Substitutions in a helical minibinder directed at RelE

A phenylalanine on a beta strand, with leucines and basic side chains nearby, marked the site studied on the bacterial addiction module toxin RelE.

Target sequence: MNTHPTKWTLEFTERANKDFKKLDAETYRRIKNFIDKSLLQAENPRLLGKPLSGNLKEFWRYRVGDYRLVCEIFDHKLTIVALKIDHRSKVYKKVHLLKSSV

Starting minibinder, 81 residues: MSPRAIELIEVVDYLRSEMRSHLNELSPEMRQVVFNFVAKHAAAVATYGDNPARLDEYREEIRDVLAVVRYAADRYREAQQ

Predicted structure:
Amino acid sequence: MNTHPTKWTLEFTERANKDFKKLDAETYRRIKNFIDKSLLQAENPRLLGKPLSGNLKEFWRYRVGDYRLVCEIFDHKLTIVALKIDHRSKVYKKVHLLKSSV
Amino acid sequence: MSPRAIELIEVVDYLRSEMRSHLNELSPEMRQVVFNFVAKHAAAVATYGDNPARLDEYREEIRDVLAVVRYAADRYREAQQ
Repeated sequence: MNTHPTKWTLEFTERANKDFKKLDAETYRRIKNFIDKSLLQAENPRLLGKPLSGNLKEFWRYRVGDYRLVCEIFDHKLTIVALKIDHRSKVYKKVHLLKSSV
Repeated sequence: MSPRAIELIEVVDYLRSEMRSHLNELSPEMRQVVFNFVAKHAAAVATYGDNPARLDEYREEIRDVLAVVRYAADRYREAQQ
């Protein structure tokens, strides 16, 4: 009898940590609430999001308002690793990125 | 050419440059995934050049792949002695 719920944990890459720390307080709370109350509580966290295109089947995208989280899911460790947190309409000025940022 | 099509070409070029700079830090499997994405999206301008919704979709896919490439390179560096 399976009466014990699945417990997922979340890890942040260094880049995702930087993304998280740059958020304003309201957005931070929205994303943290999604993580704590929805993502980590889900029996199957995949059902809350969509897979990335192509054969990147380990990578999933989640929406929280106008922000998106890209994560990798490790079933055997019950671990989710957040890779990126960006506003959905963020414009990549690739010339600026190629010049090593602003 | 439309501003969105120009932006897609620049993002595809950027993705190719990022992969090239990390060649030794990507597995053969990951290199193949990125090559396939670049080839697919480089063709998108010729196929869907004046369809803004499709171009926006491809641009978002490329941004996600860039995040994965950087993550894969970081993992490789962290594993090195």

All structures and outcomes reported here were computed by a structural model and, though plausible, have not been verified experimentally.

The starting binder met RelE mainly through helix 3, with Val68 and Tyr71 against target Phe59. Residues are the binder's unless assigned to the target. Each candidate was compared with the parent sequence, the best design up to that point.

The first candidate had leucine in place of Arg59 and glutamate in place of Arg70, both on helix 3. Arg59 had no stable target contact, and Arg70 lay near the similarly charged target Arg15. The pair was expected to enhance affinity greatly and was carried forward. In a shifted pose, Leu59 rested on target Tyr92, while Glu70 lay against target Arg15 and formed a salt bridge with target Lys84. Helix 1 gained contacts with target Val91, Tyr92 and Lys99. Charge matching and added hydrophobic contact may both have contributed.

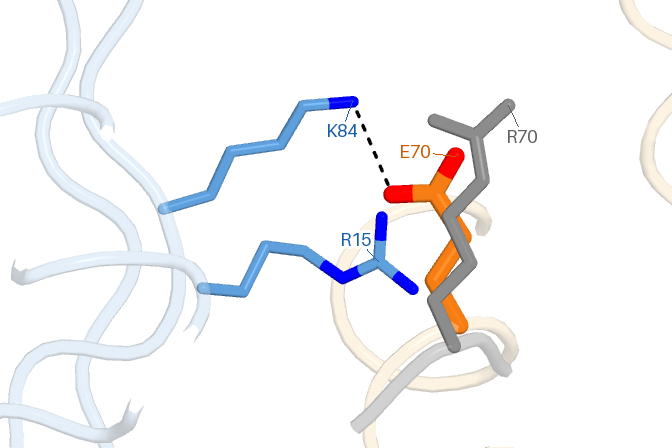
Glutamate (orange) in place of Arg70 (gray), with target Arg15 and Lys84 in blue. Each close-up shows one of several predicted models, with close polar atoms joined by dashes; the description keeps to bonds found in a majority of the models.

Next came tyrosine in place of Leu59, which touched target Tyr92, and histidine in place of Arg63. That helix 3 arginine lay against target Arg68, Arg88 and Val91, paired with target Asp86 and hydrogen-bonded to nearby target backbone. By the model, binding became much less likely. Tyr59 still met target Tyr92, but His63 reached only target Asp86, and helix 1 lost some packing. Either ring may have fitted poorly.

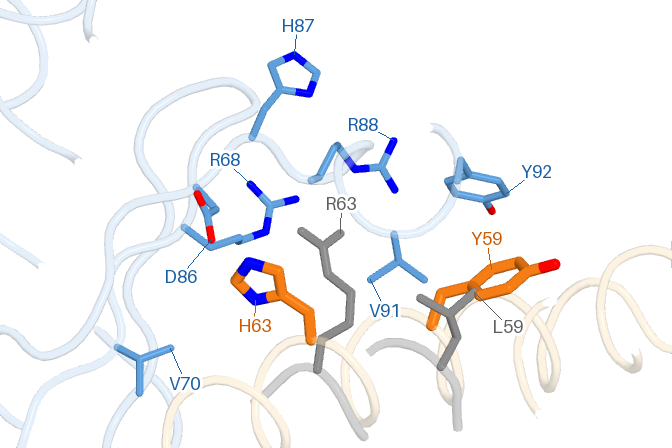
Histidine in place of Arg63 and tyrosine in place of Leu59, near target Asp86, Arg88 and Tyr92.

The third candidate carried isoleucine in place of Glu7, a helix 1 contact of target Tyr92, and tyrosine in place of Glu60, which paired with the target's Arg63 and Arg68 from helix 3. Predicted affinity fell sharply. The model could not place this binder reliably, but removing an acid from beside target arginines was a plausible cause.

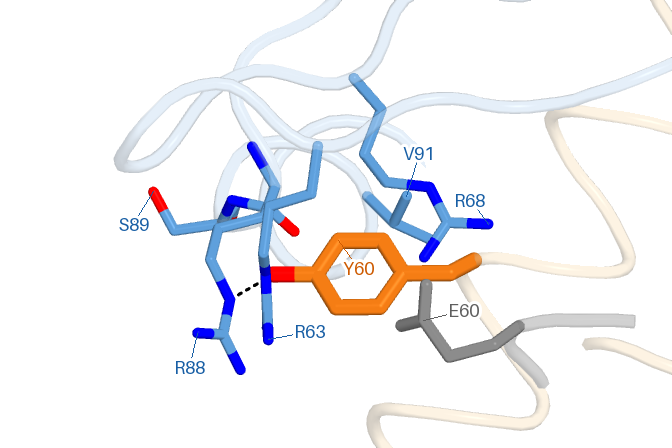
Tyrosine in place of Glu60, with the target's Arg63, Arg68 and Arg88.

Isoleucine in place of Val11 was combined with serine in place of Arg63. Val11, on helix 1, touched target Val91, Tyr92 and Val95, and Arg63 reached the patch around target Asp86. This candidate was less likely to bind, by the model. Ile11 no longer met target Val91, and Ser63, probably too short, made no lasting target contact.

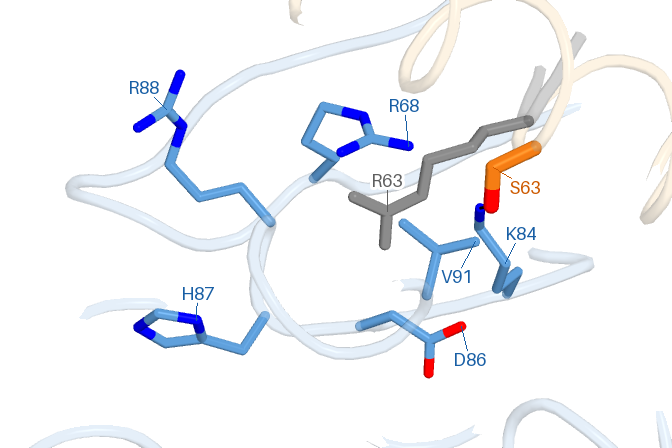
Serine in place of Arg63, near target Arg68, Asp86 and Arg88.

The fifth candidate had isoleucine in place of Arg20, a helix 1 residue with no regular target partner. The substitution was expected to enhance affinity and joined the parent sequence. Ile20 also stayed clear of the target, and although Glu61 gained packing against target Ser53, the contacts did not readily explain the improvement.

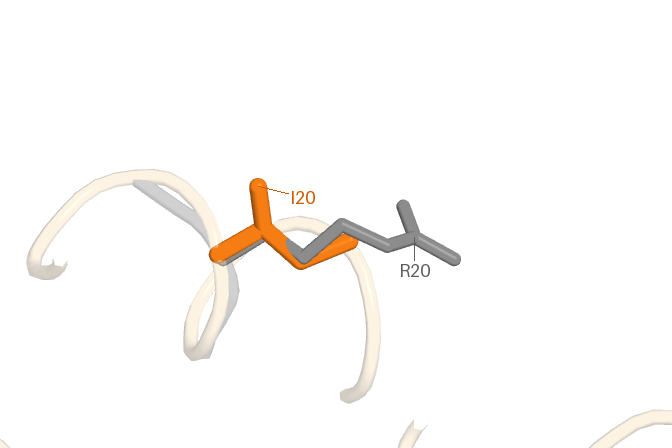
Isoleucine in place of Arg20, with no target residue near enough to draw.

Methionine in place of Val68 was then paired with glutamate in place of Asp74. On helix 3, Val68 rested on target Phe59 and Asp74 formed a salt bridge with target Arg15. The model rated binding far less likely and found no dependable pose. Both substitutions preserved chemical character but added length, suggesting limited room at one position or both.

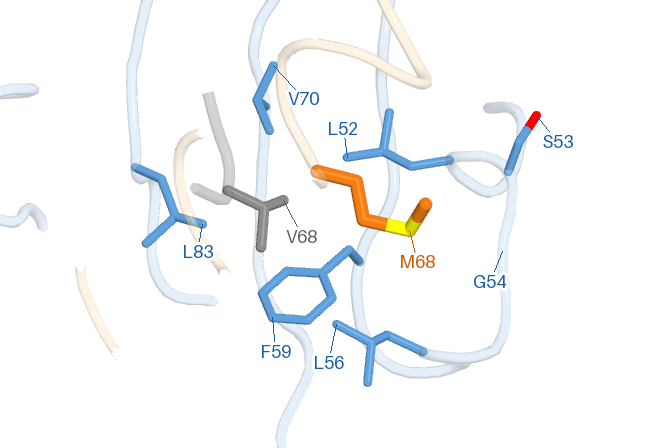
Methionine in place of Val68, among target Leu52, Leu56 and Phe59.

The seventh candidate had only methionine in place of Arg63, the salt-bridge partner of target Asp86. Expected affinity was essentially unchanged, and the parent sequence kept arginine. Met63 lay against target Arg68, Asp86, Arg88 and Val91. Together with the histidine and serine candidates, this suggested that a long, flexible side chain mattered more here than positive charge.

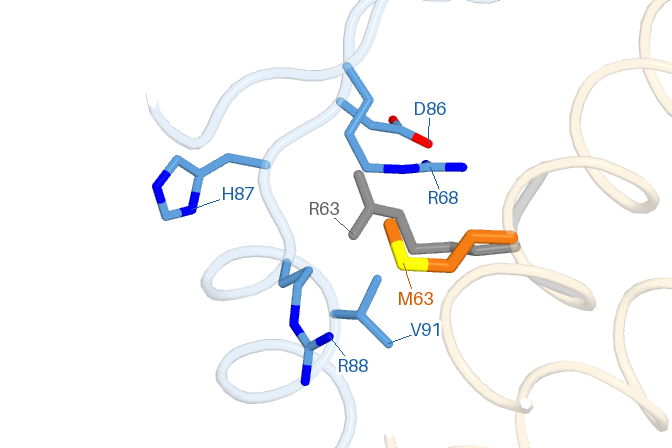
Methionine in place of Arg63, with target Arg68, Asp86, Arg88 and Val91.

Another candidate put arginine in place of both Glu60 and Tyr71. Glu60 paired with target Arg68, while Tyr71 covered target Thr13, Phe59 and Leu83 and hydrogen-bonded to target Glu72. A large reduction in affinity was predicted. No reliable arrangement emerged; the basic site may have repelled the added positive charge, and losing the aromatic ring may also have counted.

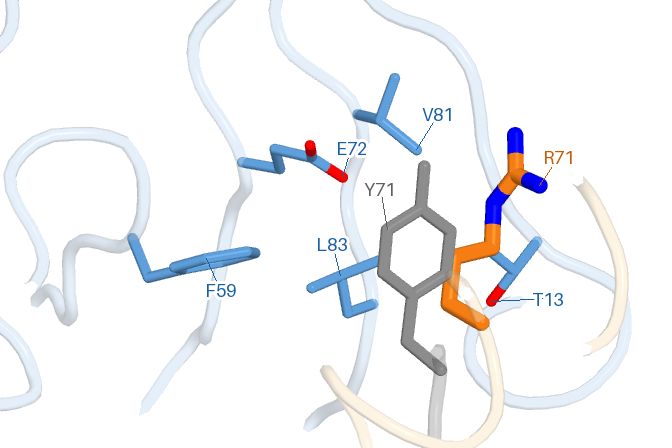
Arginine in place of Tyr71, near target Thr13, Phe59, Glu72 and Leu83.

The ninth candidate combined aspartate in place of Arg63, which lay beside target Arg68, with phenylalanine in place of Val68, the neighbor of target Phe59. It was much less likely to bind, by the model. Asp63 formed a salt bridge with target Arg68, and Phe68 touched target Leu52, Leu56 and Phe59. However, the binder shifted and lost contacts on helix 1 and at Asp64, which perhaps outweighed those local gains.

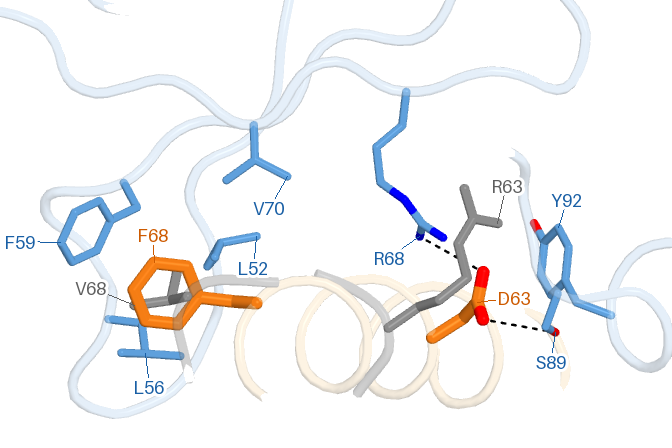
Aspartate in place of Arg63 and phenylalanine in place of Val68, with target Leu56, Phe59 and Arg68.

Valine in place of Leu8, a helix 1 contact of target Tyr92, accompanied methionine in place of Val68, which touched target Phe59. Together they were expected to reduce affinity substantially. Val8 only grazed target Tyr92. Met68 reached target Leu56, but Val33 and Val65 lost contact with that leucine, as though the longer side chain had displaced them.

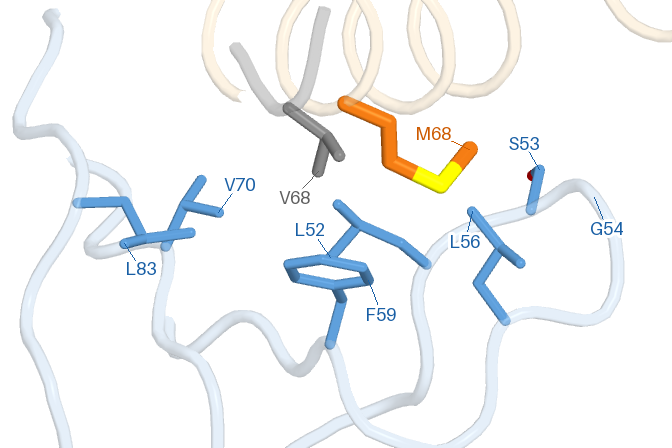
Methionine in place of Val68, beside target Ser53, Leu56 and Phe59.

The eleventh candidate had tyrosine in place of both Val33 and Glu70. Val33, on helix 2, touched target Leu56, and Glu70 engaged target Arg15 and Lys84. Modelled affinity declined. Tyr33 spread along the target loop from Ser53 to Leu56, and Tyr70 still met target Arg15, but the pose moved. Losing the salt bridge to target Lys84 and some helix 1 packing may have been responsible.

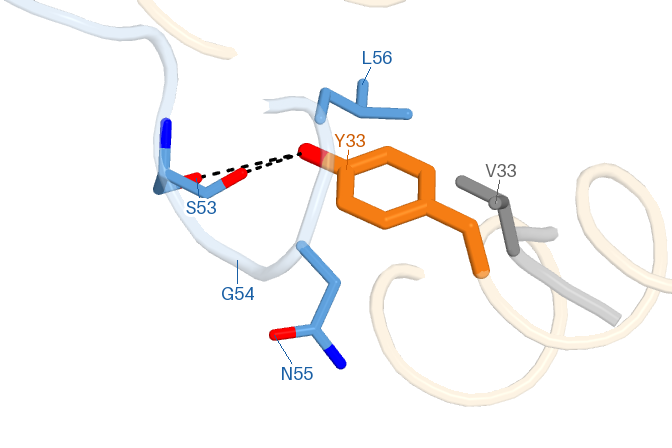
Tyrosine in place of Val33, along target Ser53, Gly54, Asn55 and Leu56.

Tyrosine in place of Val68, opposite target Phe59, was tested alone. This made binding far less likely, by the model. Tyr68 touched target Leu56 and Phe59, while Val33 and Val65 again lost target Leu56 and Glu61 lost its hydrogen bond to target Ser53. Bulk at this position apparently sufficed to disturb neighboring contacts.

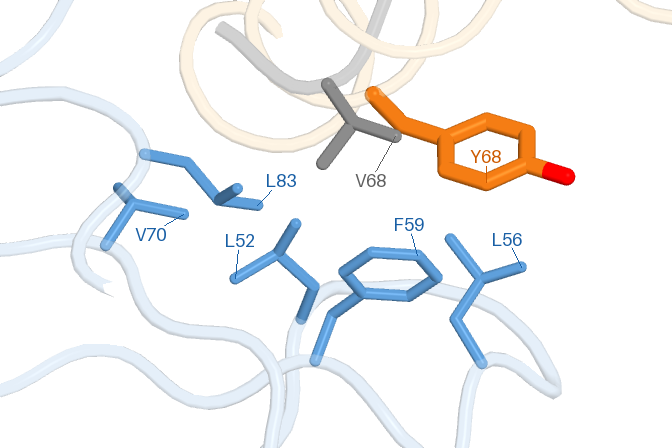
Tyrosine in place of Val68, among target Leu52, Leu56 and Phe59.

The thirteenth candidate carried phenylalanine in place of Ala44 on helix 2 and lysine in place of Ala72 on helix 3. Neither alanine consistently touched the target. The candidate was more likely to bind, by the model, and became the parent sequence. Phe44 remained off the interface and Lys72 merely brushed target Phe59, while Arg4 gained a hydrogen bond to target Tyr92. The benefit may have been indirect and could not be assigned to either substitution.

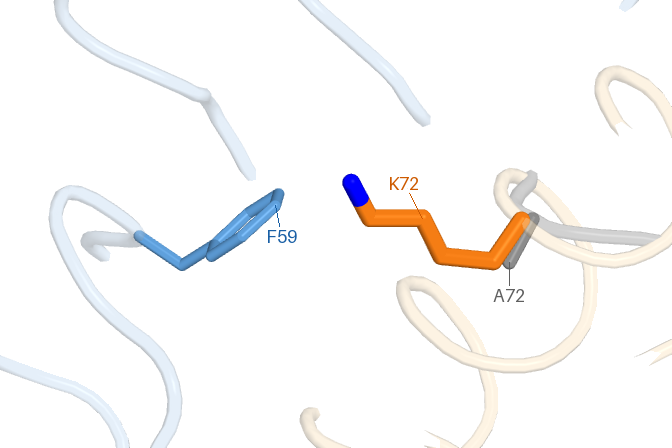
Lysine in place of Ala72, near target Phe59.

Asparagine in place of Val68 altered a side chain that now touched both Leu56 and Phe59 of the target. Expected affinity dropped steeply, and the model settled on no clear pose. Because asparagine is close to valine in size, its polar amide was probably the mismatch with this hydrophobic patch.

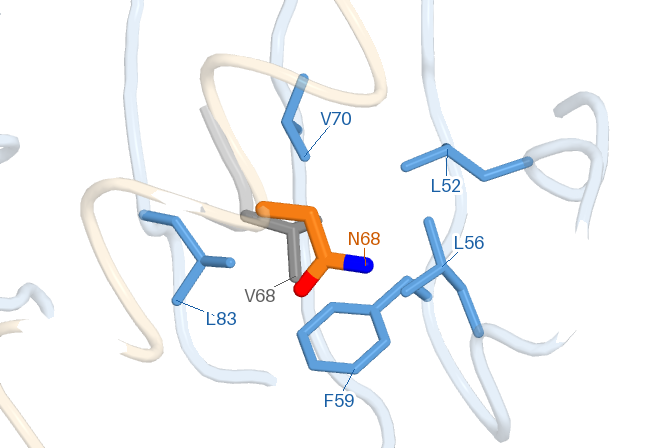
Asparagine in place of Val68, overlaid on the parent pose with target Leu52, Leu56 and Phe59.

Serine in place of Glu70, the partner of target Arg15 and Lys84, came with isoleucine in place of Lys72, which skimmed target Phe59. The model judged this candidate much less likely to bind. Ile72 settled against target Phe59, but Ser70 held no target contact, the binder shifted and helix 1 lost packing. As with Tyr70, the missing negative charge was a possible cause.

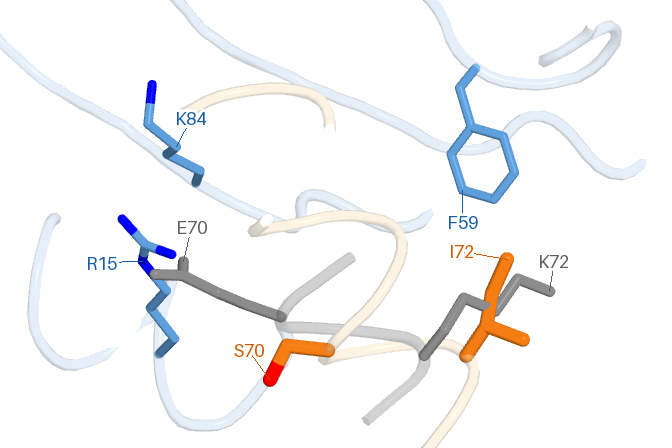
Serine in place of Glu70 and isoleucine in place of Lys72, with target Arg15, Phe59 and Lys84.

The sixteenth candidate had tyrosine in place of both Val33, which touched target Leu56, and Glu61, a helix 3 residue hydrogen-bonded to target Ser53. The pair was expected to reduce affinity greatly. Both tyrosines kept those partners and Tyr61 added target Leu52, but Asp64, Val65 and Ala67 lost packing against the target. The rings may have crowded the middle of helix 3 away from the surface.

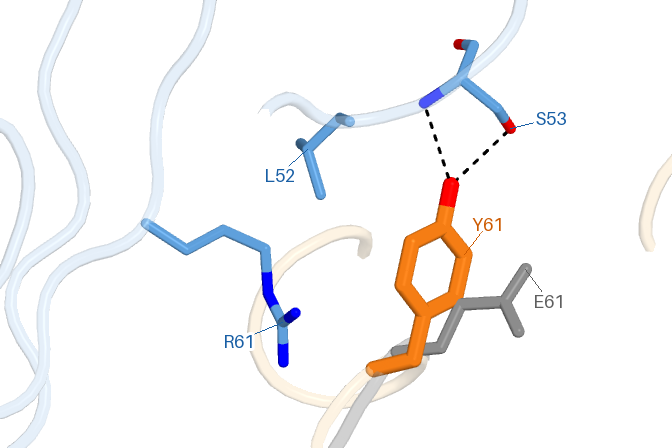
Tyrosine in place of Glu61, with target Leu52, Ser53 and Arg61.

The best design overall was the thirteenth candidate, which carried Ile20, Phe44, Leu59, Glu70 and Lys72. It had a confidently modelled interface and was predicted to be far more likely to bind than the starting design.

Final sequence: MSPRAIELIEVVDYLRSEMISHLNELSPEMRQVVFNFVAKHAAFVATYGDNPARLDEYLEEIRDVLAVVEYKADRYREAQQ

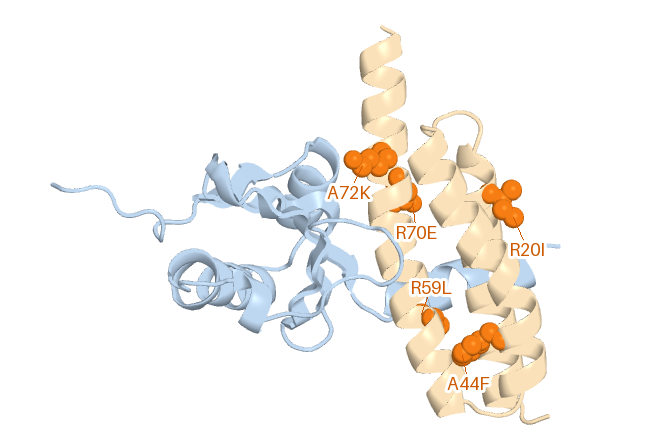
The final complex, with the target pale blue, the binder pale orange and side chains that differ from the start as orange spheres.

Overall, the predictions favored a helix 3 with a closely fitted hydrophobic center and acids to meet the basic surroundings. Position 68 called for a small nonpolar side chain such as valine against target Leu56 and Phe59, with aromatic Tyr71 alongside. Asp56, Glu60, Asp64, Glu70 and Asp74 complemented the target's Arg88, Arg68, Arg61, Lys84 and Arg15, although no acid was tested alone. Position 63 accepted a long side chain, either arginine or methionine. Leu59 and the helix 1 residues Leu8, Val11 and Tyr14 supplied hydrophobic cover for the target helix around Tyr92. The model disfavored bulk or polarity at position 68, along with candidates that removed the acid at 60 or 70, shortened residue 63, or set tyrosines against the target's Ser53 loop.